# Substitutions in a nanobody against a Rhodococcus DUF3263 protein

The starting design is a 118-residue nanobody that sits on a mostly helical face of a DUF3263 domain-containing protein from Rhodococcus, reaching onto its N-terminal loop.

Target sequence: MMYSDDDAMLEFAKQWYPYGGGDDSDIFVEFGLPASAYFRRLAKLVEGSRGRRLSPEQIQGIRTVVRFRLARRQTAA

Starting nanobody: EVQLVESGGGLVQAGGSLRLSCAASGSIFGIFSSRWYRQAPGKQRELVASIGRNGFTLYVDSVKGRFTISRDNAENTLYLQMNSLKPEDTAVYYCWDMYLRMRNGDYWGQGTQVTVSS

Computed backbone of the complex, before any changes:
């Protein structure tokens, strides 16, 4: 079964949020996006209708990693 | 659970060709990326090629134009066509899949040996 792009992004986040959210290279290979673009889209997905399928633990974990990864991007510039 | 088995390696002379296959024991290909890695003696395992969920391919510079990654999702098989082989391509080749990694953790099969003689 093929996932939609949004579903694939959430499945990837569900797996990797406990481990820092996923390596930049894996994100590029899987989604064709730089990490910042992926995490910005992930932030919107987790707060929208698709995020209602997640547990409270998953939502909080993903929010935390999104904050960390978007702040990390700024310092690497 | 699901396993990957590499095959198709062998001994070839420089300039020759080989086609590697990777059979999955379940329907996993096409959900996320699949990749070929290789490891030469005394070196770290390195990426050779990847094919994404939408079919987009990437290659390391040393194999561009010579190697082609492909996949048949209905047959649960990943391929690497290797042309114009060089002695530097000598390594054990491993297939890898992101969906399987997400489910089973870091899993590596036995690999398949490719030896390219001058």

Every structure and outcome here is computed, and none has been measured. Residues are numbered sequentially along each chain, not by an antibody scheme.

In CDR1, Ile31 and Phe32 lie against the target's Tyr3, while Ser33 and Arg35 meet its Glu30. Arg53 in CDR2 pairs with the target's Asp5, and Leu58 touches its Phe28. From CDR3, Met98, Arg101 and Met102 cover a patch around the target's Phe12 and Trp16. Each mutant is compared with the baseline, the best design up to that point.

## 1. I31N, F32Y and G52P

The binder's Ile31 rests on the target's Tyr3, Phe32 fits among its Tyr3, Ala8, Phe12 and Glu30, and Gly52 in CDR2 grazes its Val29. The mutant scores far above the starting design and becomes the baseline.

Asn31 and Tyr32 keep the packing and add hydrogen bonds to the target's backbone, Asn31 at Tyr3 and Tyr32 at Ala8 and Phe12. Pro52 still only grazes Val29. Elsewhere, the binder's Asn54 gains a hydrogen bond to the target's Asp5, and Leu58 leaves Phe28. The added hydrogen bonds plausibly help, though the three substitutions share the credit.

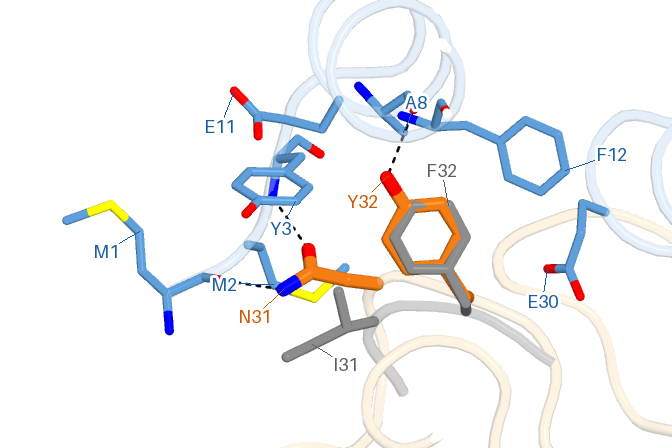
F32Y and I31N are shown near the target's Tyr3, Ala8, Phe12 and Glu30, with old side chains gray, new ones orange and target residues blue. Throughout, dashed lines are the polar contacts of just the one model drawn; the description keeps to bonds found in a majority of the models.

## 2. S33L

The binder's Ser33 hydrogen-bonds to the target's Glu30 through both backbone and side chain. Leucine is computed to be strongly unfavorable, and the baseline stays.

No reliable complex emerges. Leucine has no hydroxyl to offer and probably crowds the carboxylate with a greasy side chain.

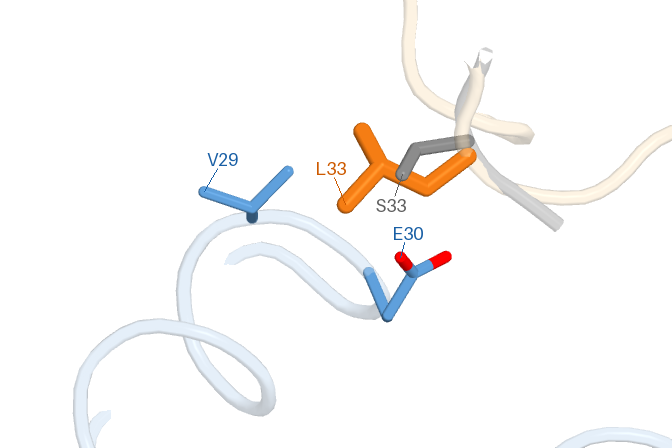
S33L is laid onto the earlier pose, beside the target's Val29 and Glu30.

## 3. Y32N and R53Y

The binder's Tyr32 packs and hydrogen-bonds around the target's Ala8 and Phe12. Arg53 forms a salt bridge with the target's Asp5, bonds to the Tyr3 backbone and leans on Ala8. This pair comes out far behind in the prediction and is dropped.

The model cannot place the nanobody with confidence. Losing either the ring at 32 or the charge at 53 could be responsible.

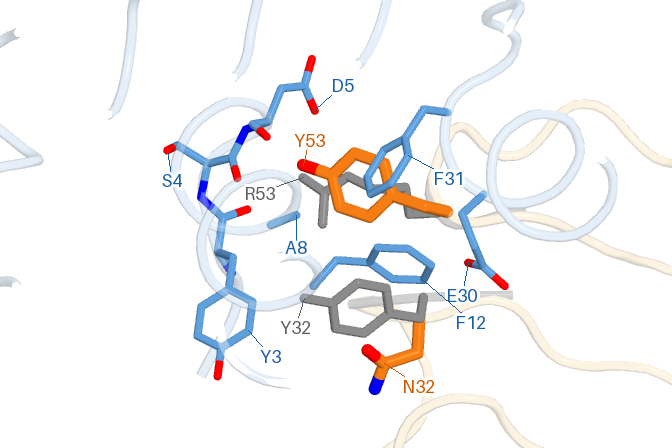
R53Y and Y32N are laid onto the earlier pose, near the target's Tyr3, Asp5, Ala8 and Phe12.

## 4. S33E

Here glutamate replaces the binder's serine that bonds to the target's Glu30. It scores far below the baseline and is not kept.

The docking becomes uncertain. A longer side chain that brings one carboxylate up to another is likely to be both cramped and repelled.

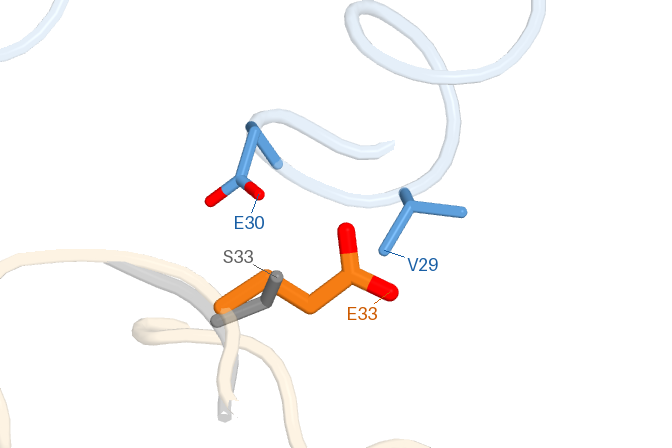
S33E is laid onto the earlier pose, next to the target's Val29 and Glu30.

## 5. R35W and M102Y

The binder's Arg35 makes salt bridges to the target's Asp26 and Glu30 and touches Val29. Met102 lies across the target's Phe12, Gln15 and Trp16, with a backbone hydrogen bond to Gln15. Together the substitutions are computed to be very unfavorable, so the baseline holds.

There is no dependable pose to inspect. Tryptophan cannot balance two acids, and tyrosine may fit poorly where flexible methionine lay, but the effects cannot be separated.

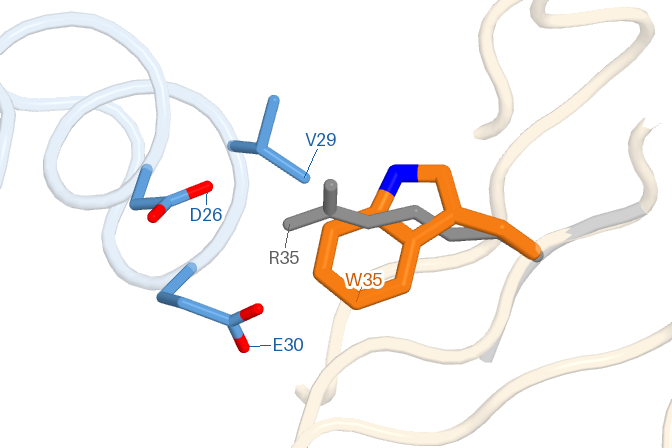
R35W is laid onto the earlier pose, facing the target's Asp26, Val29 and Glu30.

## 6. F29V, N31T and S33R

In the binder's CDR1, Phe29 has no steady contact, Asn31 packs and bonds at the target's Tyr3, and Ser33 holds its Glu30. The mutant falls far behind in the prediction and is set aside.

Its placement is unreliable. Arginine complements Glu30 in charge but may be too large for a serine's place, and the other two substitutions could also disturb the loop.

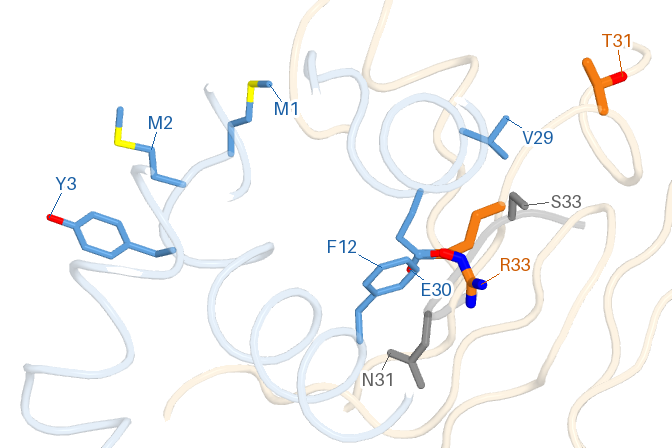
S33R and N31T are shown with the target's Tyr3, Phe12, Val29 and Glu30.

## 7. F29A, G30F and Y99R

These binder residues hardly engage the target: Phe29 makes no lasting contact, Gly30 brushes the target's Met2, and Tyr99 in CDR3 brushes its Tyr3. The mutant scores well below the baseline, by a large margin, and is discarded.

No convincing complex forms, which such faint contacts do not explain. These residues may help shape the loops.

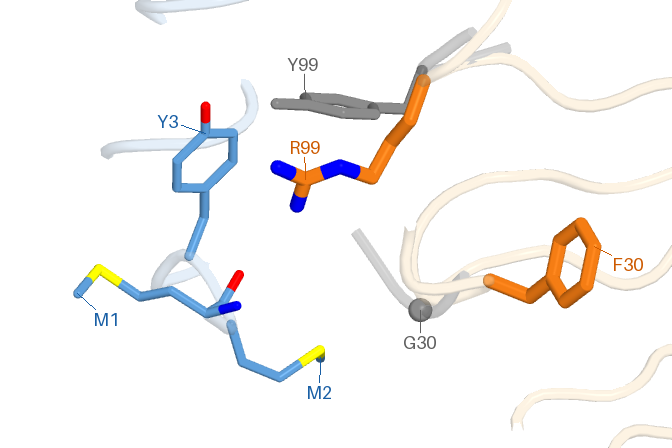
G30F and Y99R are laid onto the earlier pose, by the target's Met1, Met2 and Tyr3.

## 8. L58M, M98N and R101K

The binder's Leu58 skims the target's Val29, Met98 sits against its Phe12, Asp26 and Glu30, and Arg101 lies on its Trp16. In the prediction this combination comes out far behind, leaving the baseline unchanged.

The pose is no longer trustworthy. M98N is the least conservative substitution and may withdraw nonpolar cover from Phe12, although it is not tested alone.

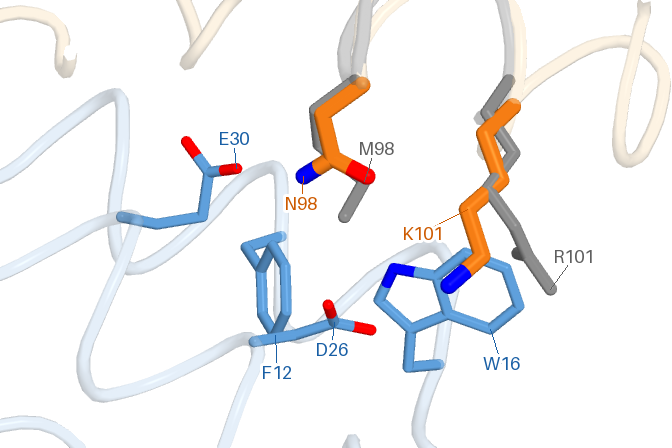
M98N and R101K are laid onto the earlier pose, near the target's Phe12, Trp16, Asp26 and Glu30.

## 9. Y32F

This removes just the hydroxyl from the binder's Tyr32, which bonds to the target's backbone at Ala8 and Phe12. The mutant scores below the baseline, and tyrosine stays.

Phenylalanine packs against the same four target residues but makes neither hydrogen bond. That suggests the hydroxyl itself matters and accounts for some of the first mutant's gain.

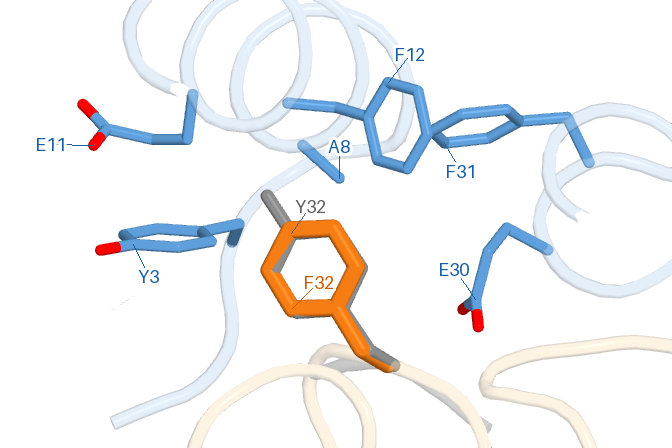
Y32F is shown among the target's Tyr3, Ala8, Phe12 and Glu30.

## 10. N31Q and F56N

The binder's Asn31 touches the target's Tyr3 and bonds to its backbone, while Phe56 in CDR2 has no steady partner. The pair is computed to be favorable and becomes the baseline.

Gln31 keeps the Tyr3 contacts, adds a hydrogen bond to the target's Met1 backbone and packs against Met2. Asn56 makes no steady contact either, and the bond from Asn54 to the target's Asp5 disappears. Glutamine's extra reach is the likelier explanation, but F56N may contribute.

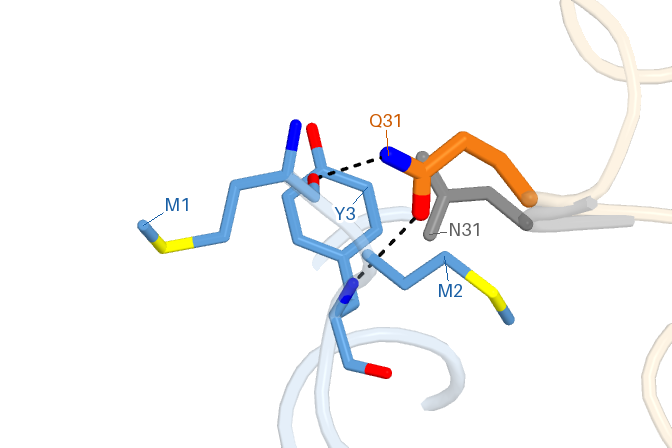
N31Q is shown against the target's Met1, Met2 and Tyr3.

## 11. S50A

The binder's Ser50, in CDR2, only just reaches the target's Val29. Alanine comes out ahead in the prediction and is carried into the baseline.

The contact remains marginal, so it offers little explanation. A methyl group may suit the neighborhood of a valine better than a hydroxyl does.

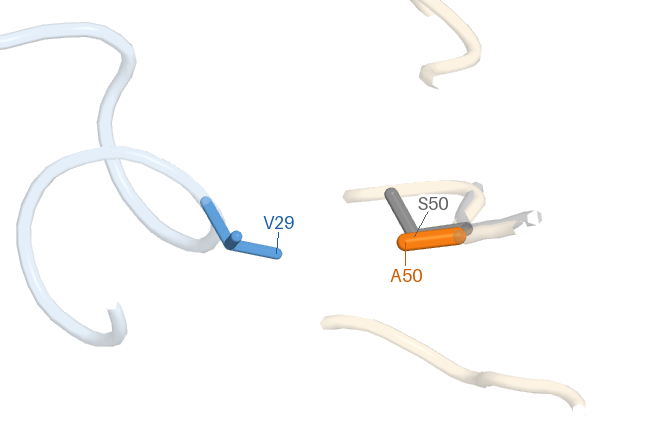
S50A is shown beside the target's Val29.

## 12. G30T and S33Y

The binder's Gly30 glances off the target's Met2, and Ser33 bonds to its Glu30. These substitutions are computed to be highly unfavorable, and neither is kept.

The nanobody finds no well-defined position. Tyrosine has a hydroxyl but carries it much farther out than serine, and threonine could restrict the backbone at 30.

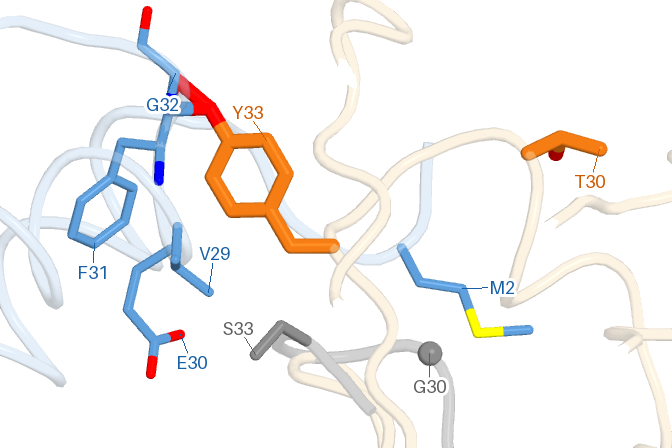
S33Y and G30T are laid out with the target's Met2, Val29, Glu30 and Phe31.

## 13. S33G, A50S and L58Q

The binder's Ser33 meets the target's Glu30, Ala50 grazes its Val29, and Leu58 now packs against that valine. The mutant scores far below the baseline and goes no further.

The predicted arrangement is uncertain. Earlier designs dock well with Ser50, so suspicion falls more on the missing hydroxyl at 33 or the polar glutamine beside Val29.

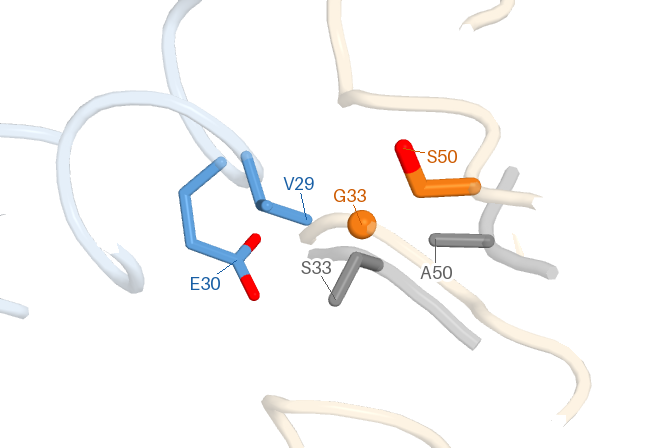
S33G and A50S are shown near the target's Val29 and Glu30.

## 14. R101I

The binder's Arg101 lies against the target's Trp16. Isoleucine comes out about level in the prediction, and the baseline keeps arginine.

Ile101 also packs on Trp16, and the binder's Met98 now reaches that ring too. This position seems to supply nonpolar contact, with little need for a charge.

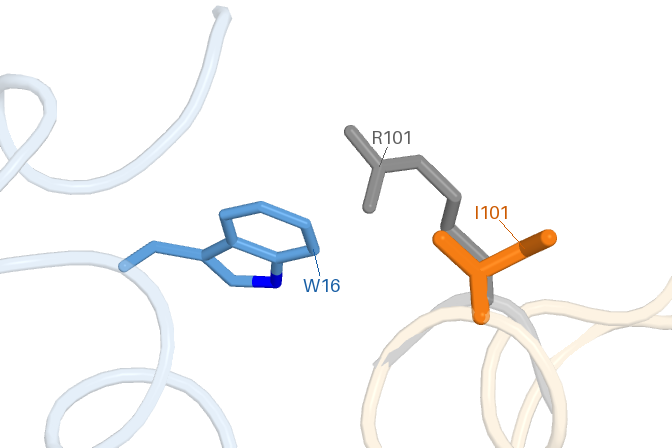
R101I is shown against the target's Trp16.

## 15. R35T, Y99D and R101G

The binder's Arg35 bridges the target's Asp26 and Glu30, Tyr99 skims its Tyr3, and Arg101 covers its Trp16. The set is computed to be strongly unfavorable and is left behind.

No credible pose remains. Removing two arginines and adding an aspartate probably suits this acidic face poorly, and glycine leaves no side chain for Trp16.

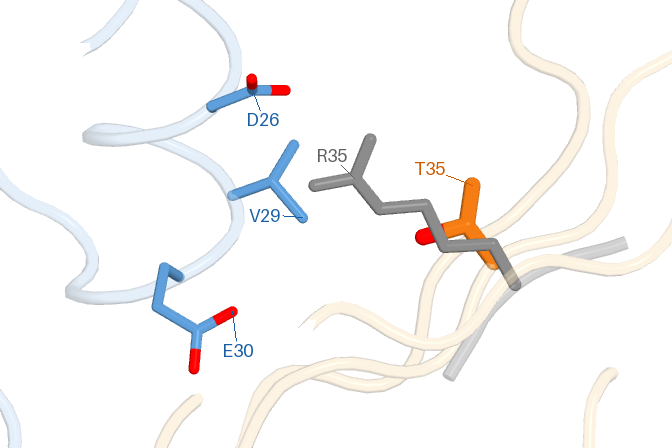
R35T is shown with the target's Asp26, Val29 and Glu30.

## 16. Y32I and M102Q

The binder's Tyr32 makes its two backbone bonds and is surrounded by the target's Tyr3, Ala8, Phe12, Glu30 and now Phe31. Met102 spans the target's Phe12, Gln15 and Trp16. The prediction puts this mutant far behind the baseline, which stands.

The complex is poorly defined. Isoleucine lacks both ring and hydroxyl, and glutamine brings polarity to an aromatic patch, so either could be costly.

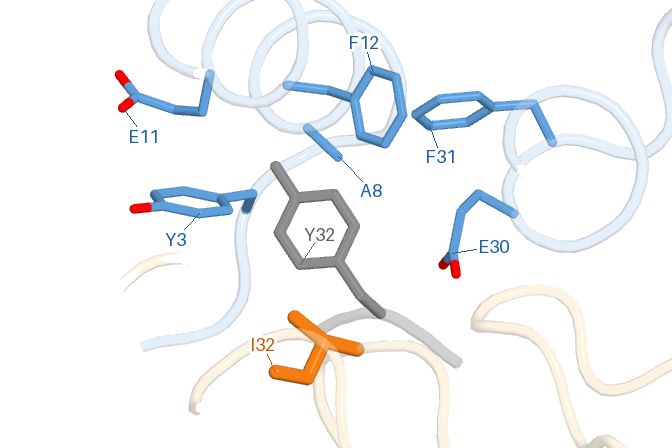
Y32I is laid onto the earlier pose, among the target's Tyr3, Ala8, Phe12, Glu30 and Phe31.

## 17. S33T and R53K

The binder's Ser33 bonds to the target's Glu30, and Arg53 engages its Asp5, Ala8 and Tyr3 backbone. The pair scores far below the baseline and is not adopted.

Although both substitutions are conservative, the pose cannot be trusted. Threonine's methyl may crowd the site, or lysine may fail to reach Asp5 and the backbone at once.

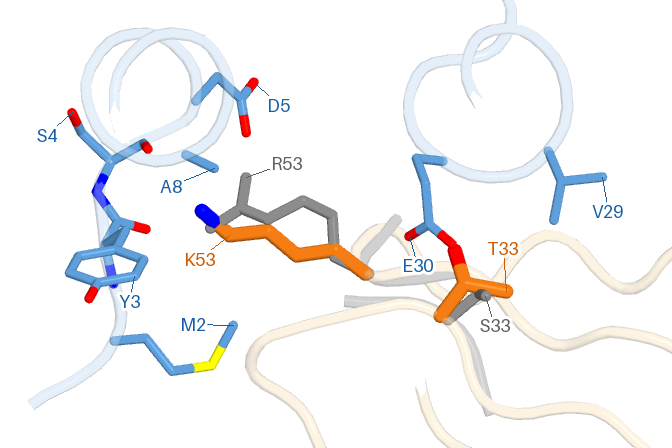
R53K and S33T are laid onto the earlier pose, near the target's Tyr3, Asp5, Ala8 and Glu30.

## What the predictions favor

The best design is mutant 11, which carries I31Q, F32Y, S50A, G52P and F56N. It scores far above the start, with a confidently predicted interface.

Final nanobody: EVQLVESGGGLVQAGGSLRLSCAASGSIFGQYSSRWYRQAPGKQRELVAAIPRNGNTLYVDSVKGRFTISRDNAENTLYLQMNSLKPEDTAVYYCWDMYLRMRNGDYWGQGTQVTVSS

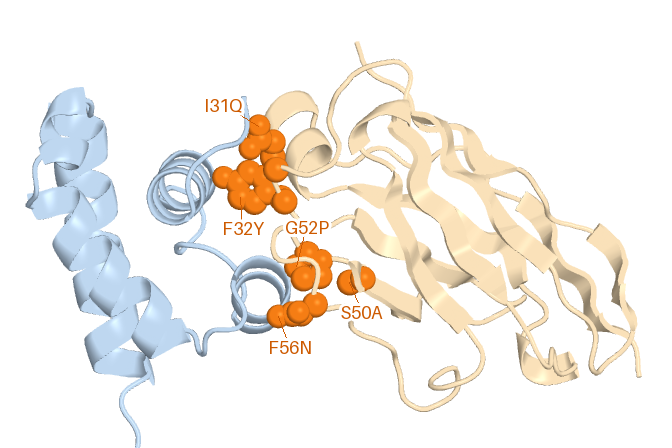
The whole final complex shows the target in pale blue and the binder in pale orange, with side chains that differ from the start as orange spheres.

The predictions favor a CDR1 that combines packing with hydrogen bonds. Tyrosine at 32 fills an aromatic site and bonds to the target's backbone, and glutamine at 31 reaches along its N-terminal loop. Serine at 33 appears to fit the target's Glu30 closely, since every mutant replacing it fares badly, though only leucine and glutamate are tested alone.

The modelled interface also keeps Arg35 against the target's Asp26 and Glu30, Arg53 against its Asp5, and methionines at 98 and 102 over its Phe12. The case for these is less direct, because they change only in combination. Position 101 accepts arginine or isoleucine against the target's Trp16, and alanine is preferred to serine at 50, near its Val29.

For predicted binding, avoid bulk or negative charge at 33, losing the hydroxyl or ring at 32, and stripping the arginines that face the target's acids. Be cautious too with the binder's positions 29, 30 and 99, which make little contact yet may support the loops.